# Nanobody variants against a Paenibacillus CGNR zinc finger protein

This site on the zinc finger CGNR domain-containing protein from Paenibacillus sets several tryptophans among arginines, lysines and acidic residues. A binder has to cover broad aromatic rings while accommodating charged neighbours that are costly to strip of water.

Target sequence: METLWSDFLNSEWHDWRRSGRSEDRLEKLTWQQWFLNHWQLTAPVPMPVEEVLAMRHFRERLHALAVKLAGGGQMEEADWQMLNEHLVQDPVTRRLSGEPGDIRLQYVPVTEDWRHVRAEIAASFSETLLHGETSRIRLCDNPDCRWFFYDDTRNRTKKYCEDKTCGNLMKVRRFRARKKAGADPSEQ

Starting nanobody (VHH) sequence: QVQLVESGGGLVQPGGSLRLSCAASGFTFEFYSMNWVRQPPGKGLEWVSAIRMFSDFTYYADSVEGRFTIIRDNDKKMVYLQMTSLKTEDTAVYYCARVSEQRGFPPEFVFTPEGQGTQVTVSS

Predicted complex (target, then binder):
């Protein structure tokens, strides 16, 4: 399942086919434009240098939390504090909007900048914690890929980001490794 | 109204060269990986080459590696396929295709052509 927080973490890309290629897309203008457009967010582009540093720092901290949870770890007070640090950076005003008979209370950000973007990413992750299961936060089992996803399968059985890419690739790798080593097929 | 317009095909002898072009409109070109796929006579679509969004990384099917070069021009919204050392097996209708890509990969998955394609015929 695609989420705002997983797309943010996946801005650090690794070639799943073991070419050794990688890139930090966070710095790339085209990725910034894609990310904001896809998630209907607004912030200055190109991203200012101080914001690149802040986004990298947040990505590192959120990455560590996501890895811990994917490995079966639990939320700690410092993790809640880290998320709250980013949530509070986005002050909002309140207004009524809509039509007669369908009026809603709207929370409008004071500014449309990268602080608001970090707050929305933190909120997206918090929604996963509140309404999902942390065991569904997954890192692709292909060690060359390192792609985060949310496992929305019924039995939490998704091992790879995509079956038609990493799933197929790892199936072939296991077959070749078994033949070369003469290993017991039940071991993989 | 997405449009992909392929051109540059033709009749060529084995060992010859061609350059295919694909003009894109109706979408944000920079947000997509661009691919070439082909349909040989009486066969299904097969993937040929890809060039990623966000970077200039390129990928090729084993059958064309070293002979074909994919190039993109984001300013002109164009993708090209420079073909050399053409073989009779390269005879096909060639299509460009876009993929909305978080992964940037040339996949073994289904492409749906959006243009009319351009015929390449390699024959003596």
């Amino acid at each position: 399942m695609e989420t705002l927080w997983s797309d943010f973490l996946n801005s650090e890309w690794h070639d799943w086919r073991r070419s050794g290629r990688s890139e930090d897309r966070l710095e790339k203008l085209t990725w910034q434009q894609w990310f904001l457009n896809h998630w209907q967010l607004t912030a200055p582009v190109p991203m200012p240098v101080e914001e690149v540093l802040a986004m990298r720092h947040f990505r590192e901290r959120l990455h560590a939390l996501a890895v811990k949870l994917a490995g079966g770890g639990q939320m700690e007070e410092a993790d809640w504090q880290m998320l709250n640090e980013h949530l509070v950076q986005d002050p909002v005003t309140r207004r009524l909007s809509g039509e007669p008979g369908d009026i809603r209370l709207q929370y409008v950000p004071v500014t449309e900048d990268w602080r608001h973007v970090r707050a929305e990413i933190a909120a997206s992750f918090s929604e996963t914690l509140l309404h999902g299961e942390t065991s569904r936060i997954r890192l692709c089992d292909n060690p060359d890929c390192r792609w985060f996803f949310y496992d929305d399968t019924r039995n939490r059985t998704k091992k790879y980001c995509e079956d038609k890419t990493c799933g197929n690739l790892m199936k072939v790798r296991r077959f070749r490794a078994r033949k070369k080593a003469g290993a017991d097929p039940s071991e993989q | 109204q997405v449009q992909l317009v392929e051109s540059g095909g033709g009749l060529v002898q084995p060992g010859g060269s061609l350059r295919l072009s694909c003009a894109a409109s109706g979408f944000t070109f920079e947000f997509y990986s661009m691919n070439w796929v082909r349909q040989p006579p009486g066969k299904g679509l097969e993937w040929v080459s890809a060039i990623r969004m966000f970077s200039d990384f390129t990928y090729y099917a084993d059958s064309v590696e070293g002979r074909f070069t994919i190039i993109r021009d984001n300013d002109k919204k164009m993708v090209y396929l420079q073909m050399t050392s053409l073989k009779t097996e390269d005879t096909a209708v060639y299509y460009c295709a876009r993929v909305s890509e978080q992964r940037g990969f040339p996949p073994e998955f289904v492409f749906t052509p959006e243009g009319q394609g351009t015929q390449v015929t390699v024959s003596s």

All structures and effects on binding here come from computation, not experiment. Numbering runs sequentially along each chain and follows no antibody scheme.

## The long CDR3 loop and CDR1

The first design puts histidine in place of Arg103 and glycine in place of Pro106, both in the binder's CDR3. Arg103 lies against target Trp147 and Cys161 and makes a backbone hydrogen bond to Trp13, while Pro106 grazes target Arg17. With these mutations, the starting design is predicted to be far outperformed as a binder.

His103 nestles among target Trp16, Cys145, Trp147 and Thr165, with a backbone hydrogen bond to Trp16; Gly106 remains peripheral. A compact ring may suit this aromatic pocket, though the pair alone cannot show which mutation matters. This design becomes the current lead.

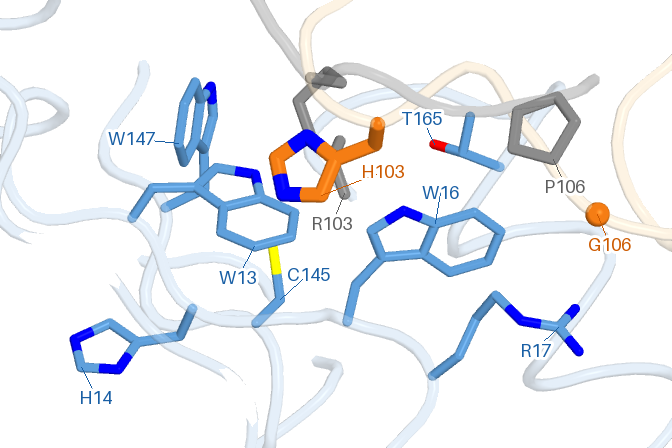
Histidine in place of Arg103 and glycine in place of Pro106 near target Trp16, Arg17 and Trp147, with old side chains gray, new ones orange and target residues blue. The close-ups each come from a single predicted structure, whose polar contacts are dashed; only those that persist from model to model count as bonds in the text.

Next come tryptophan in place of Phe31, in CDR1, and serine in place of Glu101. Phe31 rests on target helix residues Gln33, Trp34 and Asn37; Glu101 forms a salt bridge with target Lys164 but presses against Glu162. After both mutations, predicted affinity is higher, and both are carried forward.

Binder Trp31 covers the same helix residues, and Ser101 only brushes target Glu162. Relief of repulsion between acids could contribute, as could the larger ring.

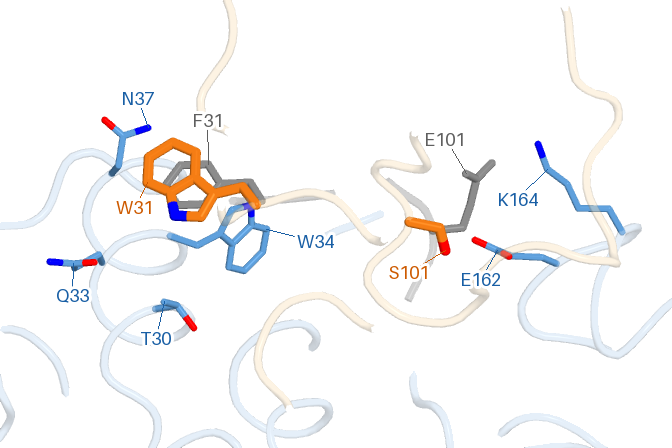
Tryptophan in place of Phe31 and serine in place of Glu101, with target Gln33, Trp34, Asn37 and Glu162.

Arginine in place of Phe109 changes a CDR3 residue that leans on target Lys164. This variant's modelled affinity falls sharply relative to the current lead. Arg109 lies against target Thr165 instead. A positive charge is probably a poorer neighbour for the lysine than a nonpolar ring.

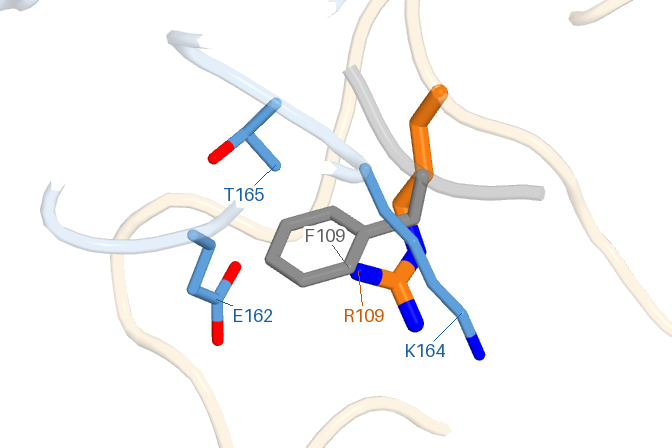
Arginine in place of Phe109 near target Lys164 and Thr165, with the old binder overlaid on the new pose.

Valine in place of Glu108 alters a residue that forms a salt bridge with target Arg17 and touches Trp16, Lys164 and Thr165. If this mutation goes ahead, the current lead is expected to be much the better binder. Val108 keeps the packing but cannot pair with the arginine, which suggests that the charge matters.

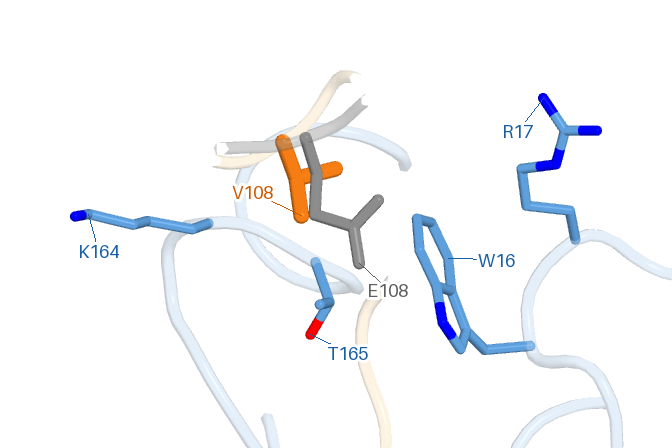
Valine in place of Glu108, with target Trp16, Arg17, Lys164 and Thr165.

Tyrosine in place of Phe109 adds a hydroxyl to the ring beside target Lys164. After this mutation, computed affinity is lower. Tyr109 touches target Lys164 and Thr165 and gains a hydrogen bond between its backbone and the lysine's. These contacts do not explain the loss, although partly burying a hydroxyl may carry a cost.

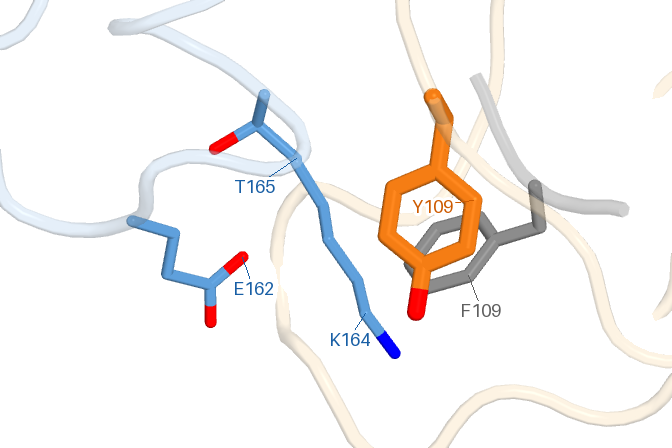
Tyrosine in place of Phe109, with target Glu162, Lys164 and Thr165.

Another design has serine in place of His103. In the current lead, the histidine hydrogen-bonds to target Trp13, makes a backbone hydrogen bond to Trp16, and contacts Trp16, Cys145, Trp147 and Cys161. The serine variant's predicted affinity drops steeply. Ser103 offers only a hydrogen bond to target Glu162 and is probably too small to fill the pocket.

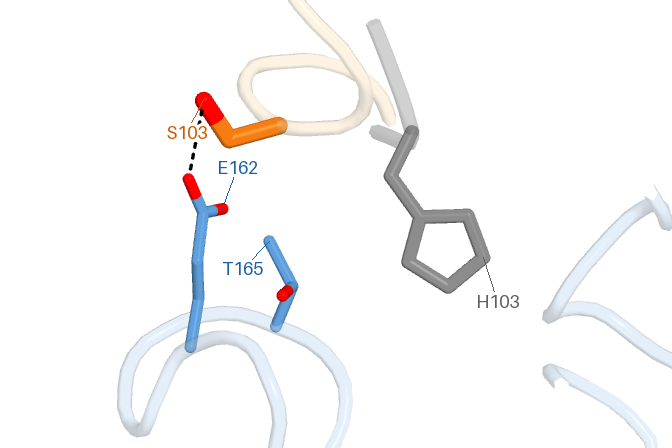
Serine in place of His103 near target Glu162 and Thr165, with the old binder overlaid on the new pose.

Arginine in place of His103 returns the starting residue to that tryptophan- and cysteine-lined pocket. With this mutation made, the current lead is predicted to remain the better binder by far.

Arg103 touches target Trp16, Trp147, Cys161, Glu162 and Thr165 but lacks the histidine's hydrogen bonds, so fit seems to count for more than reach. This isolated reversal supports a role for His103 in the first design's gain.

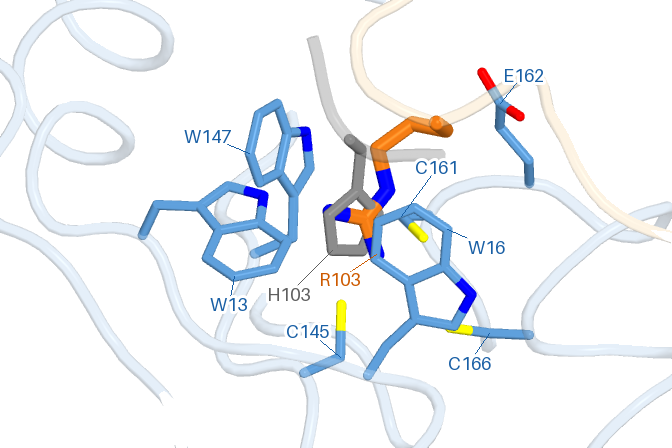
Arginine in place of His103, with target Trp13, Trp16, Trp147 and Cys161.

## CDR2 and CDR3 around target Trp13 and Arg25

Asparagine in place of Arg52 removes a CDR2 positive charge that sits close to target Arg25. After the mutation, modelled affinity is much lower. Asn52 scarcely reaches target Glu23 and Arg25, and binder Phe57 loses contact with target Trp13. Any relief of repulsion is apparently outweighed, perhaps because a short polar side chain supports the local packing poorly.

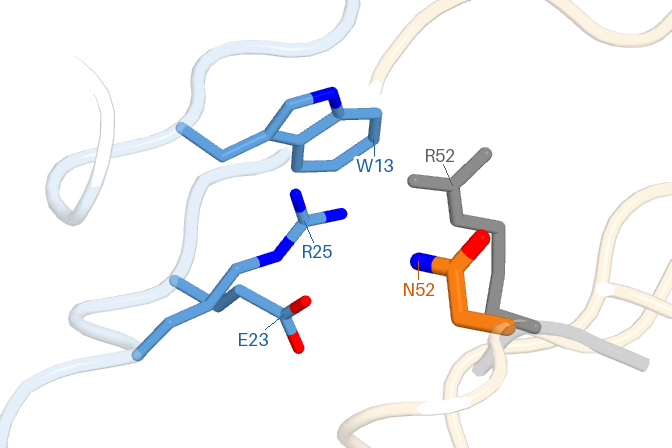
Asparagine in place of Arg52, with target Trp13, Glu23 and Arg25.

Glycine in place of His103 comes with glutamine in place of Pro107. The histidine occupies the pocket at target Trp16 and Trp147, while the proline skims target Arg17. This variant's predicted affinity decreases greatly. Its position on the target is too uncertain to assign contacts. Loss of the histidine ring is a plausible cause, but a more flexible loop could also contribute.

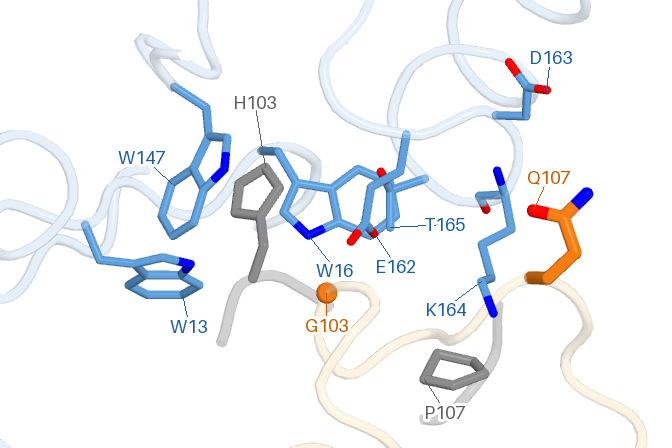
Glycine in place of His103 and glutamine in place of Pro107, overlaid on the earlier design's pose near target Trp13, Trp16 and Trp147.

In CDR2, methionines go in place of Phe54 and Phe57. Phe54 contacts target Arg25, Thr30, Trp31 and Trp34, and Phe57 covers target Trp13, Arg21 and Ser22. If both mutations go ahead, the current lead is expected to bind far better than the variant.

Met54 meets target Lys28 and Thr30, and Met57 meets target Arg21 and Glu23. Neither reaches a tryptophan, suggesting that flexible chains substitute poorly for flat rings at one or both positions.

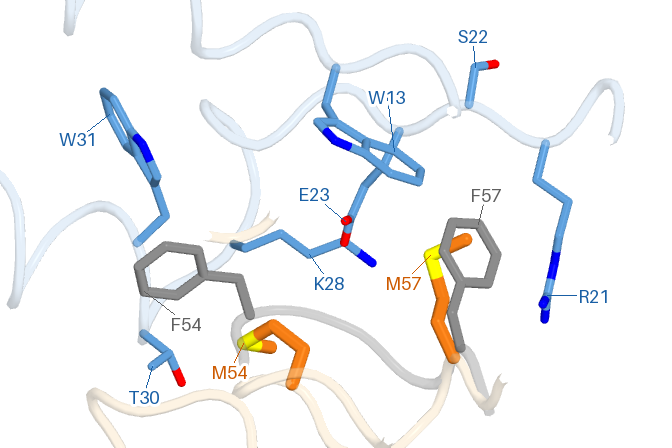
Methionines in place of Phe54 and Phe57, with target Trp13, Arg21, Lys28, Thr30 and Trp31.

Isoleucine in place of Ser55 replaces a side chain that hydrogen-bonds to target Glu23. After this mutation, predicted affinity is lower. Ile55 still touches the glutamate, but its hydrocarbon probably cannot compensate for the missing polar partner.

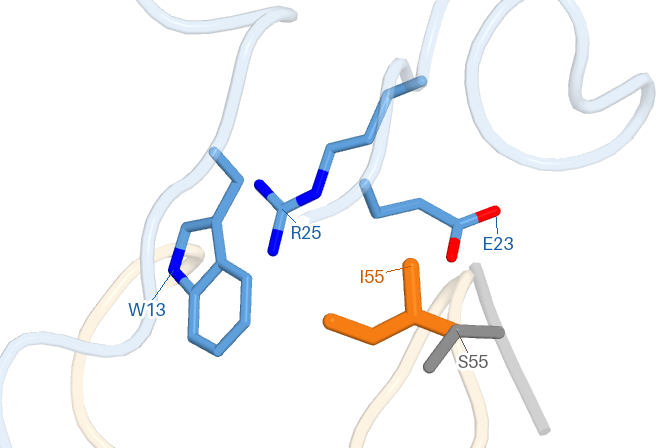
Isoleucine in place of Ser55, with target Trp13, Glu23 and Arg25.

Aspartate in place of His103 and leucine in place of Phe109 change both the pocket residue and the ring on target Lys164. The variant's computed affinity falls a long way.

Asp103 retains hydrogen bonds to target Trp13 and Trp16 and adds a salt bridge with Arg25, but no longer packs against Trp16 or the cysteines. Leu109 touches target Lys164 and Thr165. The loss of either ring may outweigh the new charge pair.

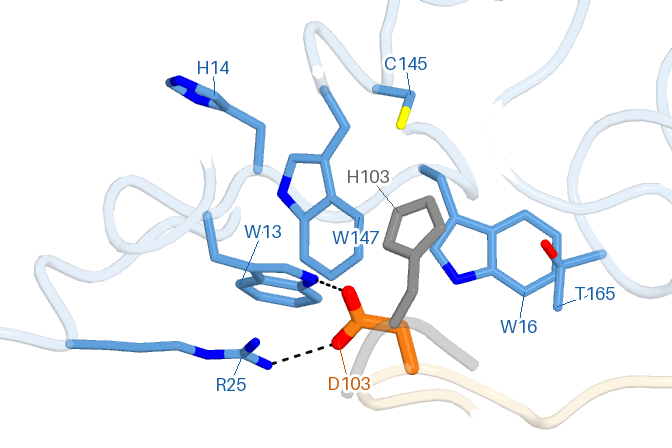
Aspartate in place of His103, with target Trp13, Trp16, Arg25 and Trp147.

Isoleucine in place of Arg52 again changes the positive residue near target Arg25. With this mutation, the current lead is predicted to be outperformed, and the variant takes its place.

Ile52 rests on target Trp13, and binder Met53 gains a backbone hydrogen bond to target Arg25. Since asparagine also removes the charge, the benefit likely depends on supplying nonpolar bulk as well.

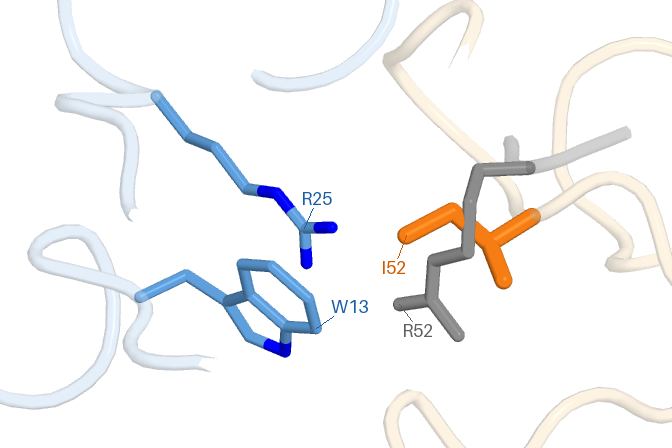
Isoleucine in place of Arg52, with target Trp13 and Arg25.

## The target helix around Trp34 and outlying contacts

Lysine in place of Phe54 is paired with alanine in place of Tyr59. Phe54 sits against target Arg25, Thr30, Trp31 and Trp34; Tyr59 both touches and hydrogen-bonds to target Asp15 and Arg21. After these mutations, predicted affinity is far below the current lead's.

No reliable binding arrangement emerges, so the cause is uncertain. Lysine would bring a like charge toward target Arg25, and alanine would give up the tyrosine's ring and hydroxyl.

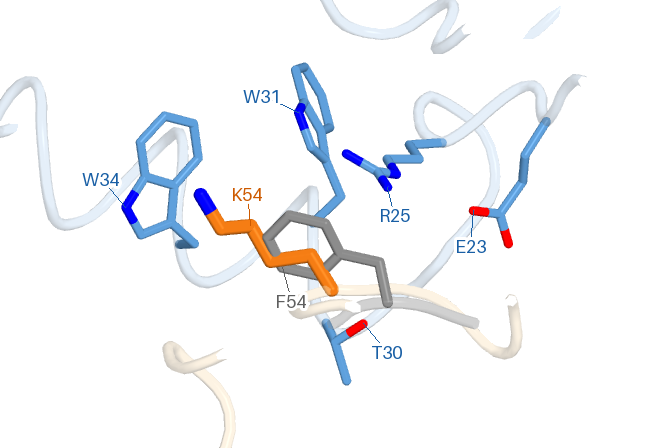
Lysine in place of Phe54, with target Arg25, Thr30, Trp31 and Trp34.

Phenylalanine in place of binder Trp31 accompanies glutamate in place of Val110. The tryptophan covers target Gln33, Trp34 and Asn37, while the valine lightly brushes target Lys164 and Asn168. This variant's modelled affinity is roughly maintained, and the current lead stays.

Phe31 keeps the same partners, and Glu110 makes no lasting target contact. Either ring seems acceptable at position 31, unless the two mutations offset each other.

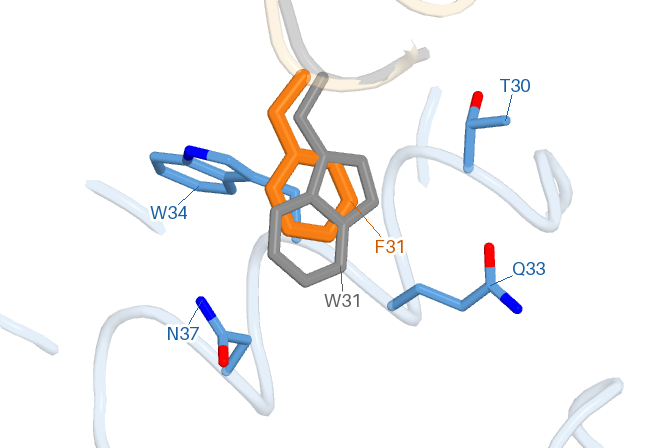
Phenylalanine in place of binder Trp31, with target Gln33, Trp34 and Asn37.

## The whole interface

The best design carries Trp31, Ile52, Ser101, His103 and Gly106. It is predicted to bind far better than the start, with a confidently modelled interface.

Its sequence: QVQLVESGGGLVQPGGSLRLSCAASGFTFEWYSMNWVRQPPGKGLEWVSAIIMFSDFTYYADSVEGRFTIIRDNDKKMVYLQMTSLKTEDTAVYYCARVSSQHGFGPEFVFTPEGQGTQVTVSS

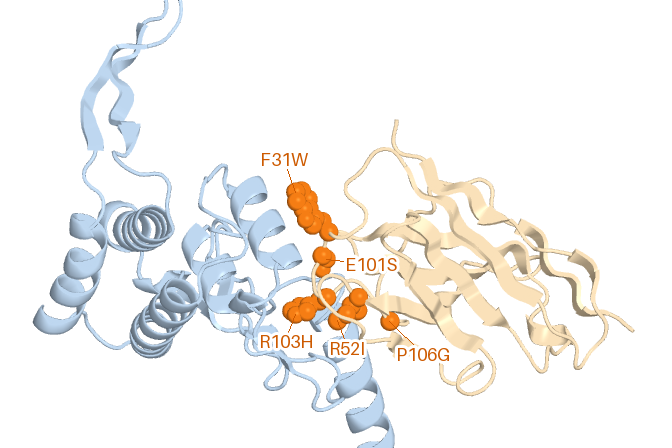
The whole complex, with the target pale blue, the binder pale orange and side chains that differ from the start as orange spheres.

In CDR3, the predictions favor histidine at 103, combining a compact ring with hydrogen bonding beside target Trp16 and Trp147. They also favor glutamate at 108 to pair with target Arg17, and phenylalanine at 109 against target Lys164. Ser101, which hydrogen-bonds to target Glu162 in this design, and Gly106 are never tested alone.

Elsewhere, they favor a nonpolar side chain at 52 against target Trp13, a small hydrogen-bonding one at 55, and apparently either aromatic ring tried at 31. Paired mutations argue for keeping binder Phe54, Phe57 and Tyr59. The predictions disfavor serine or arginine at 103, valine at 108, arginine or tyrosine at 109, asparagine at 52 and isoleucine at 55. On this surface, an added hydrogen bond or salt bridge does not by itself predict tighter binding.